# Substitutions in an antibody against an actinomycete carrier domain

The binder covers a largely polar, charge-rich surface of a carrier domain-containing protein from Actinomycetes. This surface takes in the N-terminus and first helix, a nearby short helix and loop, and a helix toward the C-terminus.

Target sequence: MRNTAEQVRKFIVEDLGWGGSPSELTDNLPLIEKGILDSLGLLSLVTHLENSLGIQVDDRDIVPENLGTLRTIDQYVARKLEEARSQKAASAPM

Starting antibody Fv: VH: QVQLVQSGAEVKKPGSSVKVSCKASGYTFTNHDINWVRQAPGQGLEWMGEIYPKNGFIYYNEKFKAKATITADKSTSTAYMELSSLRSEDTAVYYCARGSEDTRGIMDYWGQGTTVTVSS VL: DIQMTQSPSSLSASVGDRVTITCRASQDVWPSLNWYQQKPGKAPKLLIYYADVLQSGVPSRFSGSGSGTDFTFTISSLQPEDIATYFCQQFFDEPLTFGGGTKVEIK

Predicted structure:
């Protein structure tokens, strides 16, 4: 999955049961400040991302700069996937 | 009114490179992605990638990652795509297209297209 | 990559006819699907986004519907200015991909 914003949008609507249409969850909408993701919703989202994408979300990464909007989530996940790929390459036997 | 004005047509030899520009006006440049889409003669549309000018984040179609270099200049509200090592199969019309402010992947305004012809 | 299959590849219809174009995705892309119109020698123009939302300034004779993998684009009453090629496009996953297009002509 390489467009995480759409996956998360669908997750919020379908799995968290948010009652609006997908088009109302705009890319820069502040999800935490607008109450779309409360603390339980955020935990569920982090668990979903870790399970579905195989990344680890460090507790220190759970900040609005990384997870506050669909756009920042998408870019955060893209960075984490690239880091995981680079770490695998760097740890190959010499 | 939103406007994307692309640089003019190019005729290039195989092995050379070309840099296509896309000058945006009528909106806040940093708030919208700029997408690049190509259309070979008589063929459909292929998404090549996009840039979010606010922070410079770039999404590439892996098919074109070695061919294309996408950049943006916030001070001139201009996006660029450079194509390297041109071959005849790179002959196409190249469009820039603005992403919706609300949703990445919805291309709401398009440039007029830049025809790149690669021939010996 | 998500493959988008449009049908038919071309059609001819009379002014006033109802025209229906279908788009099938190789996986569930709902609601992340757009429709574009491209007239000869011109750039594509966005008509419909999120499967069924009409872009501002687009005539109401254009509509979209669908879910899962199956999407439909409809022109309720074909007009002479609707001669164009129509493309679906998904944005559920990268790379963003387009259907092969449907050429609509007046007979």

All structures and binding outcomes here are computed predictions, and none comes from an assay. Binder residues carry the prefix VH or VL, while residues without one belong to the target. Numbering is sequential along each chain. Each trial modifies the incumbent, the best design so far.

## Trial 1: VH F57H

Problem: VH F57, in CDR-H2, rests against Q75 and A78. What happens with histidine's smaller, more polar ring?

Solution: Predicted binding is essentially unchanged, and the incumbent stays. Histidine only grazes M1, Q75 and A78, while framework residue VH K65 no longer sits near the like-charged R85. The phenyl ring's packing may contribute little.

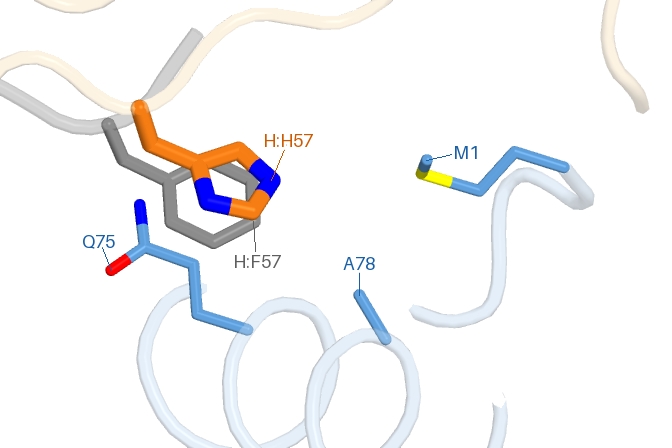
VH F57H beside M1, Q75 and A78, with the old side chain gray, the new one orange and target residues blue. Each close-up shows one of several predicted models, with close polar atoms joined by dashes; a bond that most other predictions lack is treated as absent in the text.

## Trial 2: VH F57Q

Problem: How does flexible glutamine compare with the same phenylalanine against Q75 and A78?

Solution: The variant is predicted to bind about as well and is not kept. Glutamine merely brushes A78, which again suggests that close aromatic packing is dispensable here.

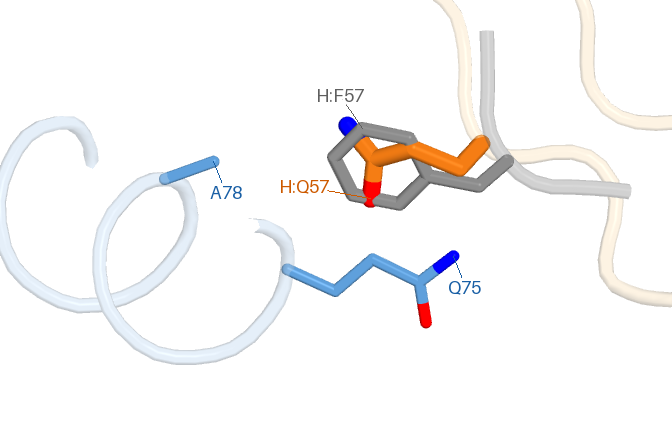
VH F57Q with target residues Q75 and A78.

## Trial 3: VH T103L

Problem: VH T103, in CDR-H3, lightly contacts E6, R9 and D27. What does a larger, nonpolar leucine do?

Solution: It is expected to reduce affinity, so threonine stays. Leucine makes the same faint contacts, but others shift: VH R104 gains a salt bridge to D74, VL Y50 loses its hydrogen bond to R9, and VL P31 and VL F92 lose their packing against P22 and E6, respectively. The added bulk may disturb how the antibody sits.

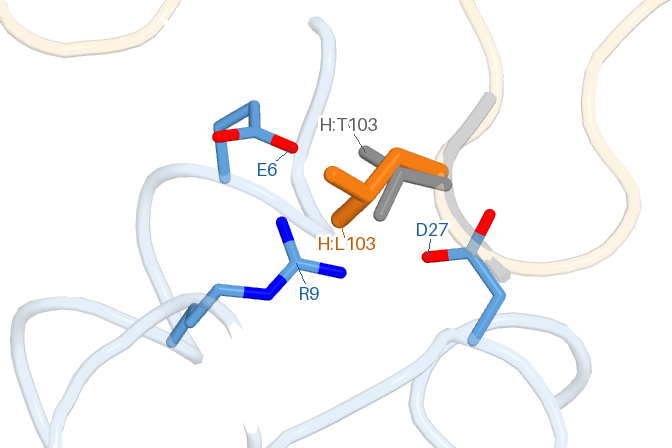
VH T103L near E6, R9 and D27.

## Trial 4: VL F91Q

Problem: VL F91, in CDR-L3, lies against E6 and makes a backbone hydrogen bond to N3. Does replacing it with glutamine matter?

Solution: Predicted affinity holds about level, and the incumbent remains. Glutamine preserves both contacts, so neither appears to require a ring.

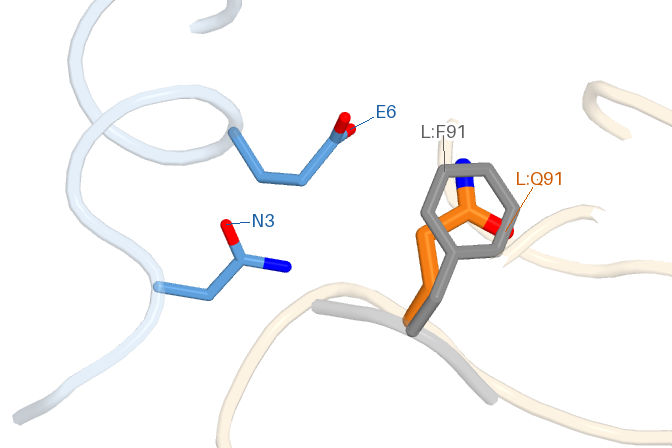
VL F91Q alongside N3 and E6.

## Trial 5: VL S32H

Problem: VL S32, in CDR-L1, nestles against E6 and hydrogen-bonds to it. How does histidine, another potential donor, fare?

Solution: This variant is a poorer predicted binder and is dropped. Histidine scarcely contacts E6. The hydrogen bond from VH R104 to N3 and the salt bridge from VL D28 to K10 also disappear. The ring probably cannot fit where the small hydroxyl does without shifting the binder.

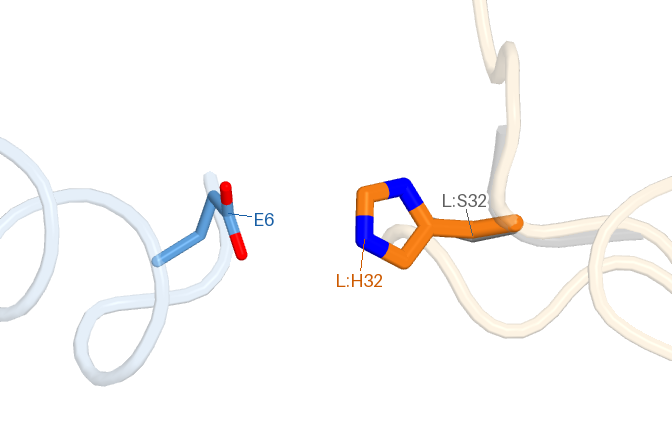
VL S32H near E6, with the old binder superimposed on the new pose.

## Trial 6: VH R104L

Problem: VH R104, in CDR-H3, hydrogen-bonds to N3 and makes a backbone hydrogen bond to D27. What follows from substituting leucine?

Solution: Predicted binding is reduced, so arginine stays. The backbone bond survives, but the bond to N3 is lost. Leucine's side chain has no donor to offer that asparagine, which likely explains the decline.

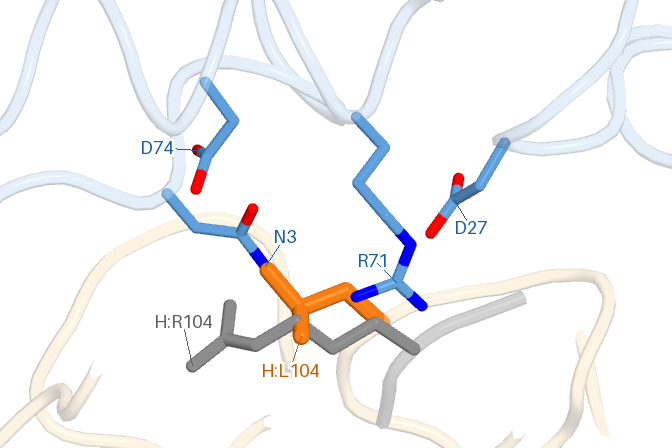
VH R104L with N3, D27, R71 and D74.

## Trial 7: VH Y59L

Problem: VH Y59, in CDR-H2, forms a hydrogen bond with D74. How does leucine compare?

Solution: The variant is predicted to bind more weakly and is set aside. Leucine makes no lasting contact with the target. Tyrosine's length and hydroxyl seem to be what let this position reach the carboxylate.

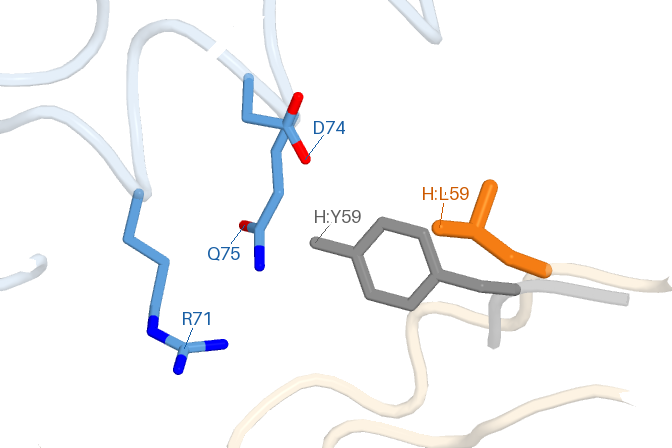
VH Y59L near R71, D74 and Q75.

## Trial 8: VL S32R

Problem: VL S32 hydrogen-bonds to the negatively charged E6. What happens with a positively charged arginine there?

Solution: The design is predicted to bind far worse, and serine stays. No reliable bound arrangement emerges, so arginine's contacts cannot be described. Taken with histidine, the result suggests a space too tight for large side chains, even one of complementary charge.

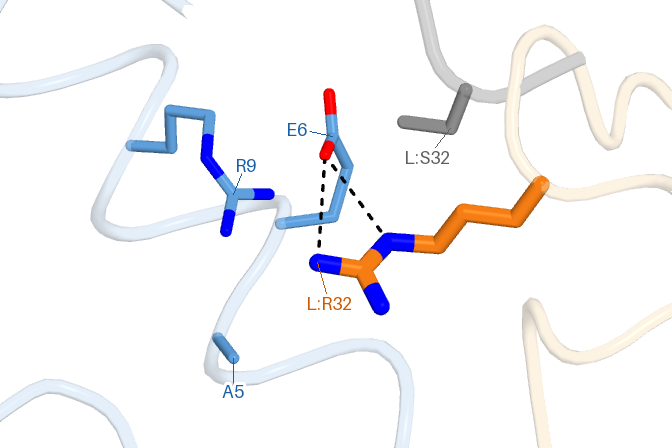
VL S32R with target residues A5, E6 and R9.

## Trial 9: VL F91Y

Problem: VL F91 contacts E6 and, through a backbone hydrogen bond, N3. What is the effect of tyrosine's added hydroxyl?

Solution: Predicted binding is about the same, leaving the incumbent in place. Both contacts persist, as they do with glutamine. The position probably tolerates variety because its hydrogen bond relies on the backbone.

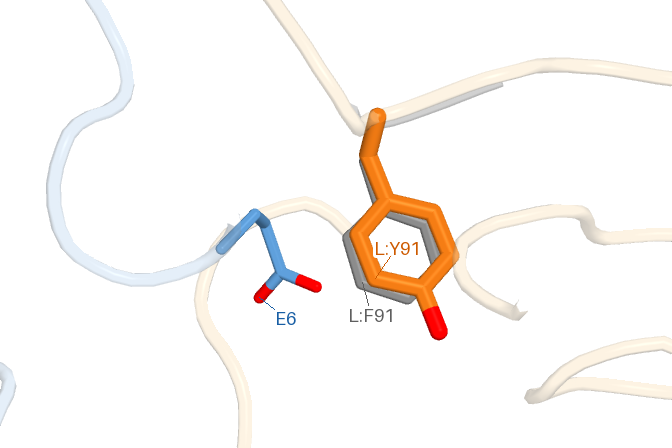
VL F91Y next to E6.

## Trial 10: VL Y50Q

Problem: VL Y50, in CDR-L2, hydrogen-bonds to R9 and leans on S23. How does glutamine fare in its place?

Solution: Predicted binding is improved, and VL Y50Q joins the incumbent. Glutamine still packs against S23 but gives up the bond to R9. The contacts alone do not explain the gain.

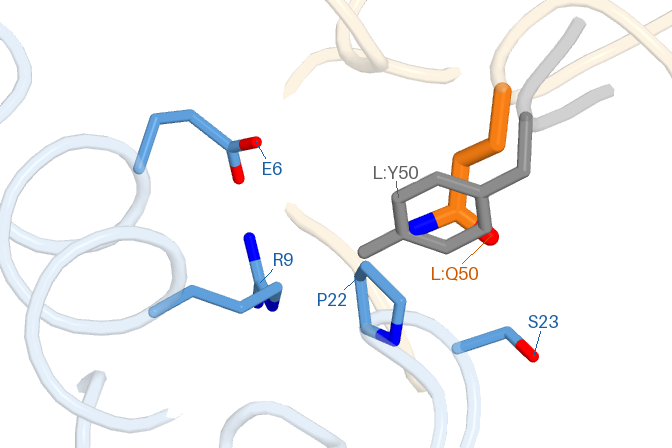
VL Y50Q among E6, R9, P22 and S23.

## Trial 11: VH T103R

Problem: VH T103 sits loosely by E6, R9 and D27. With VL Y50Q in place, what does arginine do among these charges?

Solution: The variant is predicted to bind worse and is discarded. Arginine packs against E6 and R9, forming a salt bridge with the former but bringing like charge to the latter. VL W30 and VL P31 lose their packing against P22, as does VL Q50 against S23. Repulsion may contribute, but the decline with leucine points to bulk as a shared cause.

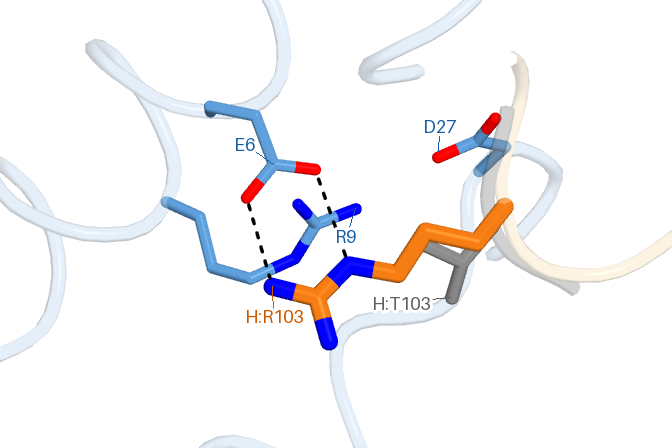
VH T103R beside E6, R9 and D27.

## Trial 12: VH D33N

Problem: VH D33, in CDR-H1, forms a salt bridge with R71. What if asparagine keeps the shape but removes the charge?

Solution: Little change in affinity is expected, and aspartate is retained. Asparagine hydrogen-bonds to R71, and VH E101 adds a backbone hydrogen bond to the same arginine. These bonds may make up for the salt bridge.

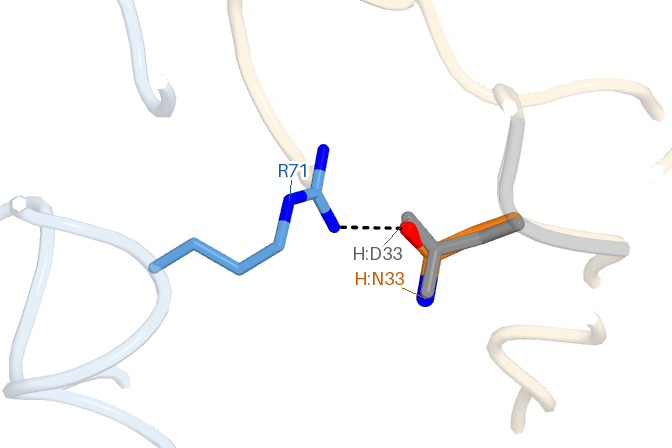
VH D33N with target residue R71.

## Trial 13: VH D102K

Problem: VH D102, in CDR-H3, rests on T26 and shares a backbone-to-backbone hydrogen bond with D27. Does reversing its charge with lysine matter?

Solution: The substitution is expected to reduce affinity and is not adopted. Both contacts remain, so they do not account for the loss. One possibility is that positive charge is less welcome on this arginine-bearing surface.

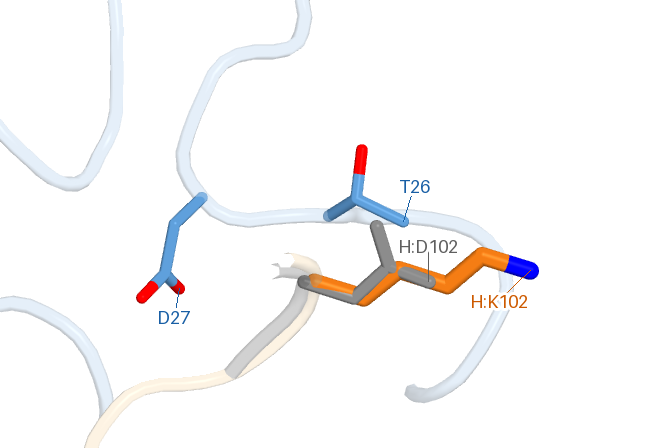
VH D102K alongside T26 and D27.

## Trial 14: VH S100I

Problem: VH S100, in CDR-H3, has no persistent contact with the target. What happens when it becomes isoleucine?

Solution: The result is a poorer predicted binder, so serine stays. Isoleucine does not engage the target either, leaving no direct explanation. Its branched bulk might alter the loop's shape.

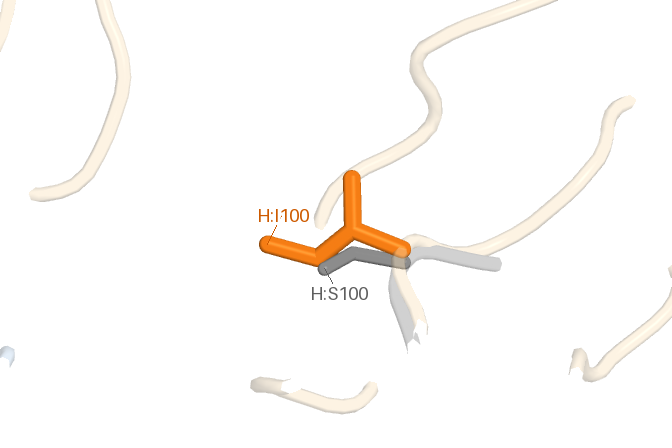
VH S100I, with no target residue near enough to draw.

## Trial 15: VL P31Y

Problem: VL P31, in CDR-L1, packs against P22. What comes of exchanging this rigid residue for tyrosine?

Solution: The variant is predicted to bind more tightly, and the incumbent now carries VL P31Y/Y50Q. Tyrosine itself only skims P22. Its neighbour VL W30, however, trades a backbone hydrogen bond to K10 for packing against R9, K10 and V13. Removing proline may free the loop to lay that tryptophan along the helix.

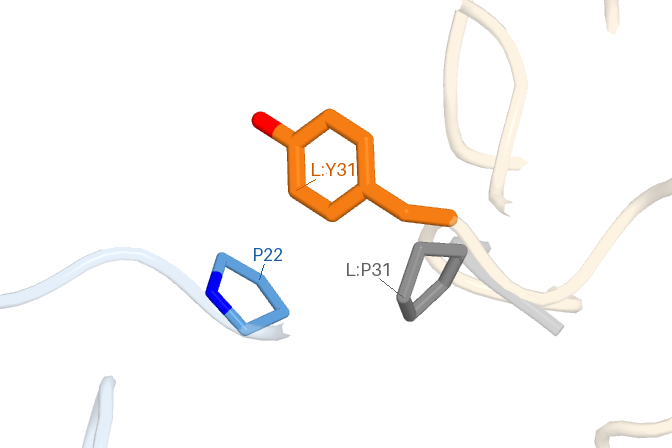
VL P31Y next to P22.

## Trial 16: VH N55L

Problem: VH N55, in CDR-H2, hydrogen-bonds to Q75. How does leucine, similar in size but nonpolar, compare?

Solution: Predicted binding is effectively unchanged, and the incumbent stands. Leucine loses the bond and has only glancing contact with Q75. The bond may be worth little because water can satisfy both amides.

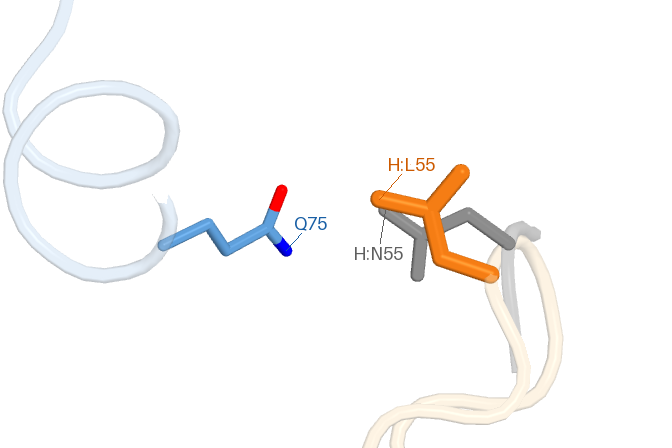
VH N55L near Q75.

## Trial 17: VL E94D

Problem: In the incumbent, VL E94 of CDR-L3 lies against M1, R2 and N3. What does aspartate, with the same charge and a shorter reach, do?

Solution: It is expected to enhance affinity and is carried forward. Aspartate keeps those contacts, while adjacent VL D93 gains a hydrogen bond to the backbone of N3. The shorter side chain may let the loop settle more snugly against the N-terminus.

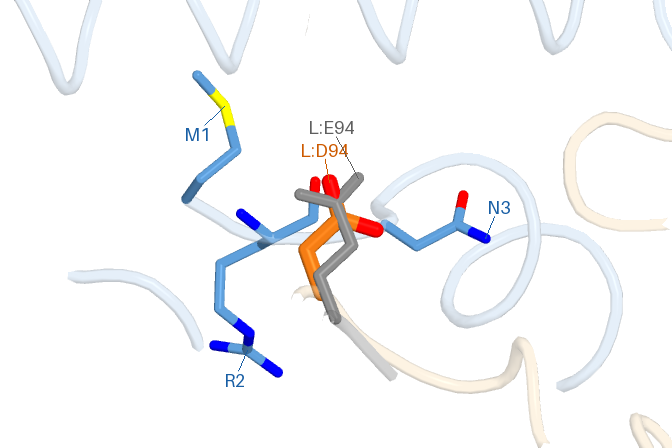
VL E94D with M1, R2 and N3.

## What the target wants from a binder

The best design overall is VL P31Y/Y50Q/E94D, with VH unchanged. It is predicted to bind far better than the starting antibody, and its interface is modelled with confidence.

Final sequence: VH: QVQLVQSGAEVKKPGSSVKVSCKASGYTFTNHDINWVRQAPGQGLEWMGEIYPKNGFIYYNEKFKAKATITADKSTSTAYMELSSLRSEDTAVYYCARGSEDTRGIMDYWGQGTTVTVSS VL: DIQMTQSPSSLSASVGDRVTITCRASQDVWYSLNWYQQKPGKAPKLLIYQADVLQSGVPSRFSGSGSGTDFTFTISSLQPEDIATYFCQQFFDDPLTFGGGTKVEIK

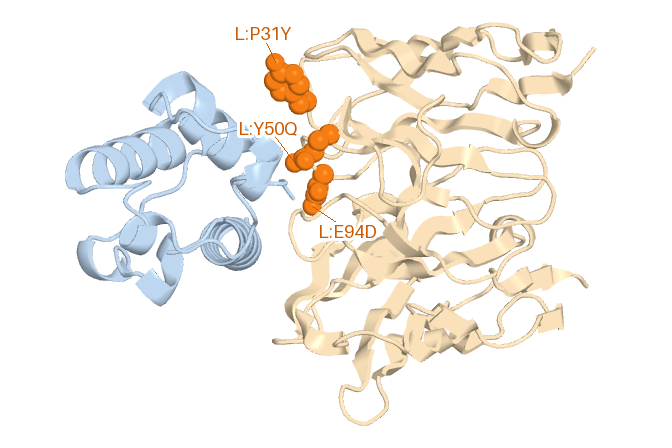
The whole final complex, with the target pale blue, the binder pale orange and side chains that differ from the start as orange spheres.

The predictions favor a set of well-placed polar residues: a small hydroxyl at VL 32 for E6, tyrosine at VH 59 for D74, arginine at VH 104 for N3, and aspartate over lysine at VH 102, beside T26 and D27.

Around these, they favor glutamine over tyrosine at VL 50 and short acidic side chains at VL 93 and VL 94 against the N-terminus, where VL D93 finishes in a salt bridge with R2. Tyrosine is preferred to proline at VL 31, apparently to the benefit of VL W30, which in the final model lies across R9, K10, V13, E14 and P22 and hydrogen-bonds to E14.

VH 33, VH 55, VH 57 and VL 91 tolerate the substitutions tried. The predictions argue against replacing the donors at VH 59 and VH 104 with leucine, and against added bulk at VH 100, VH 103 and especially VL 32, even where a larger side chain offers a charge to pair with E6.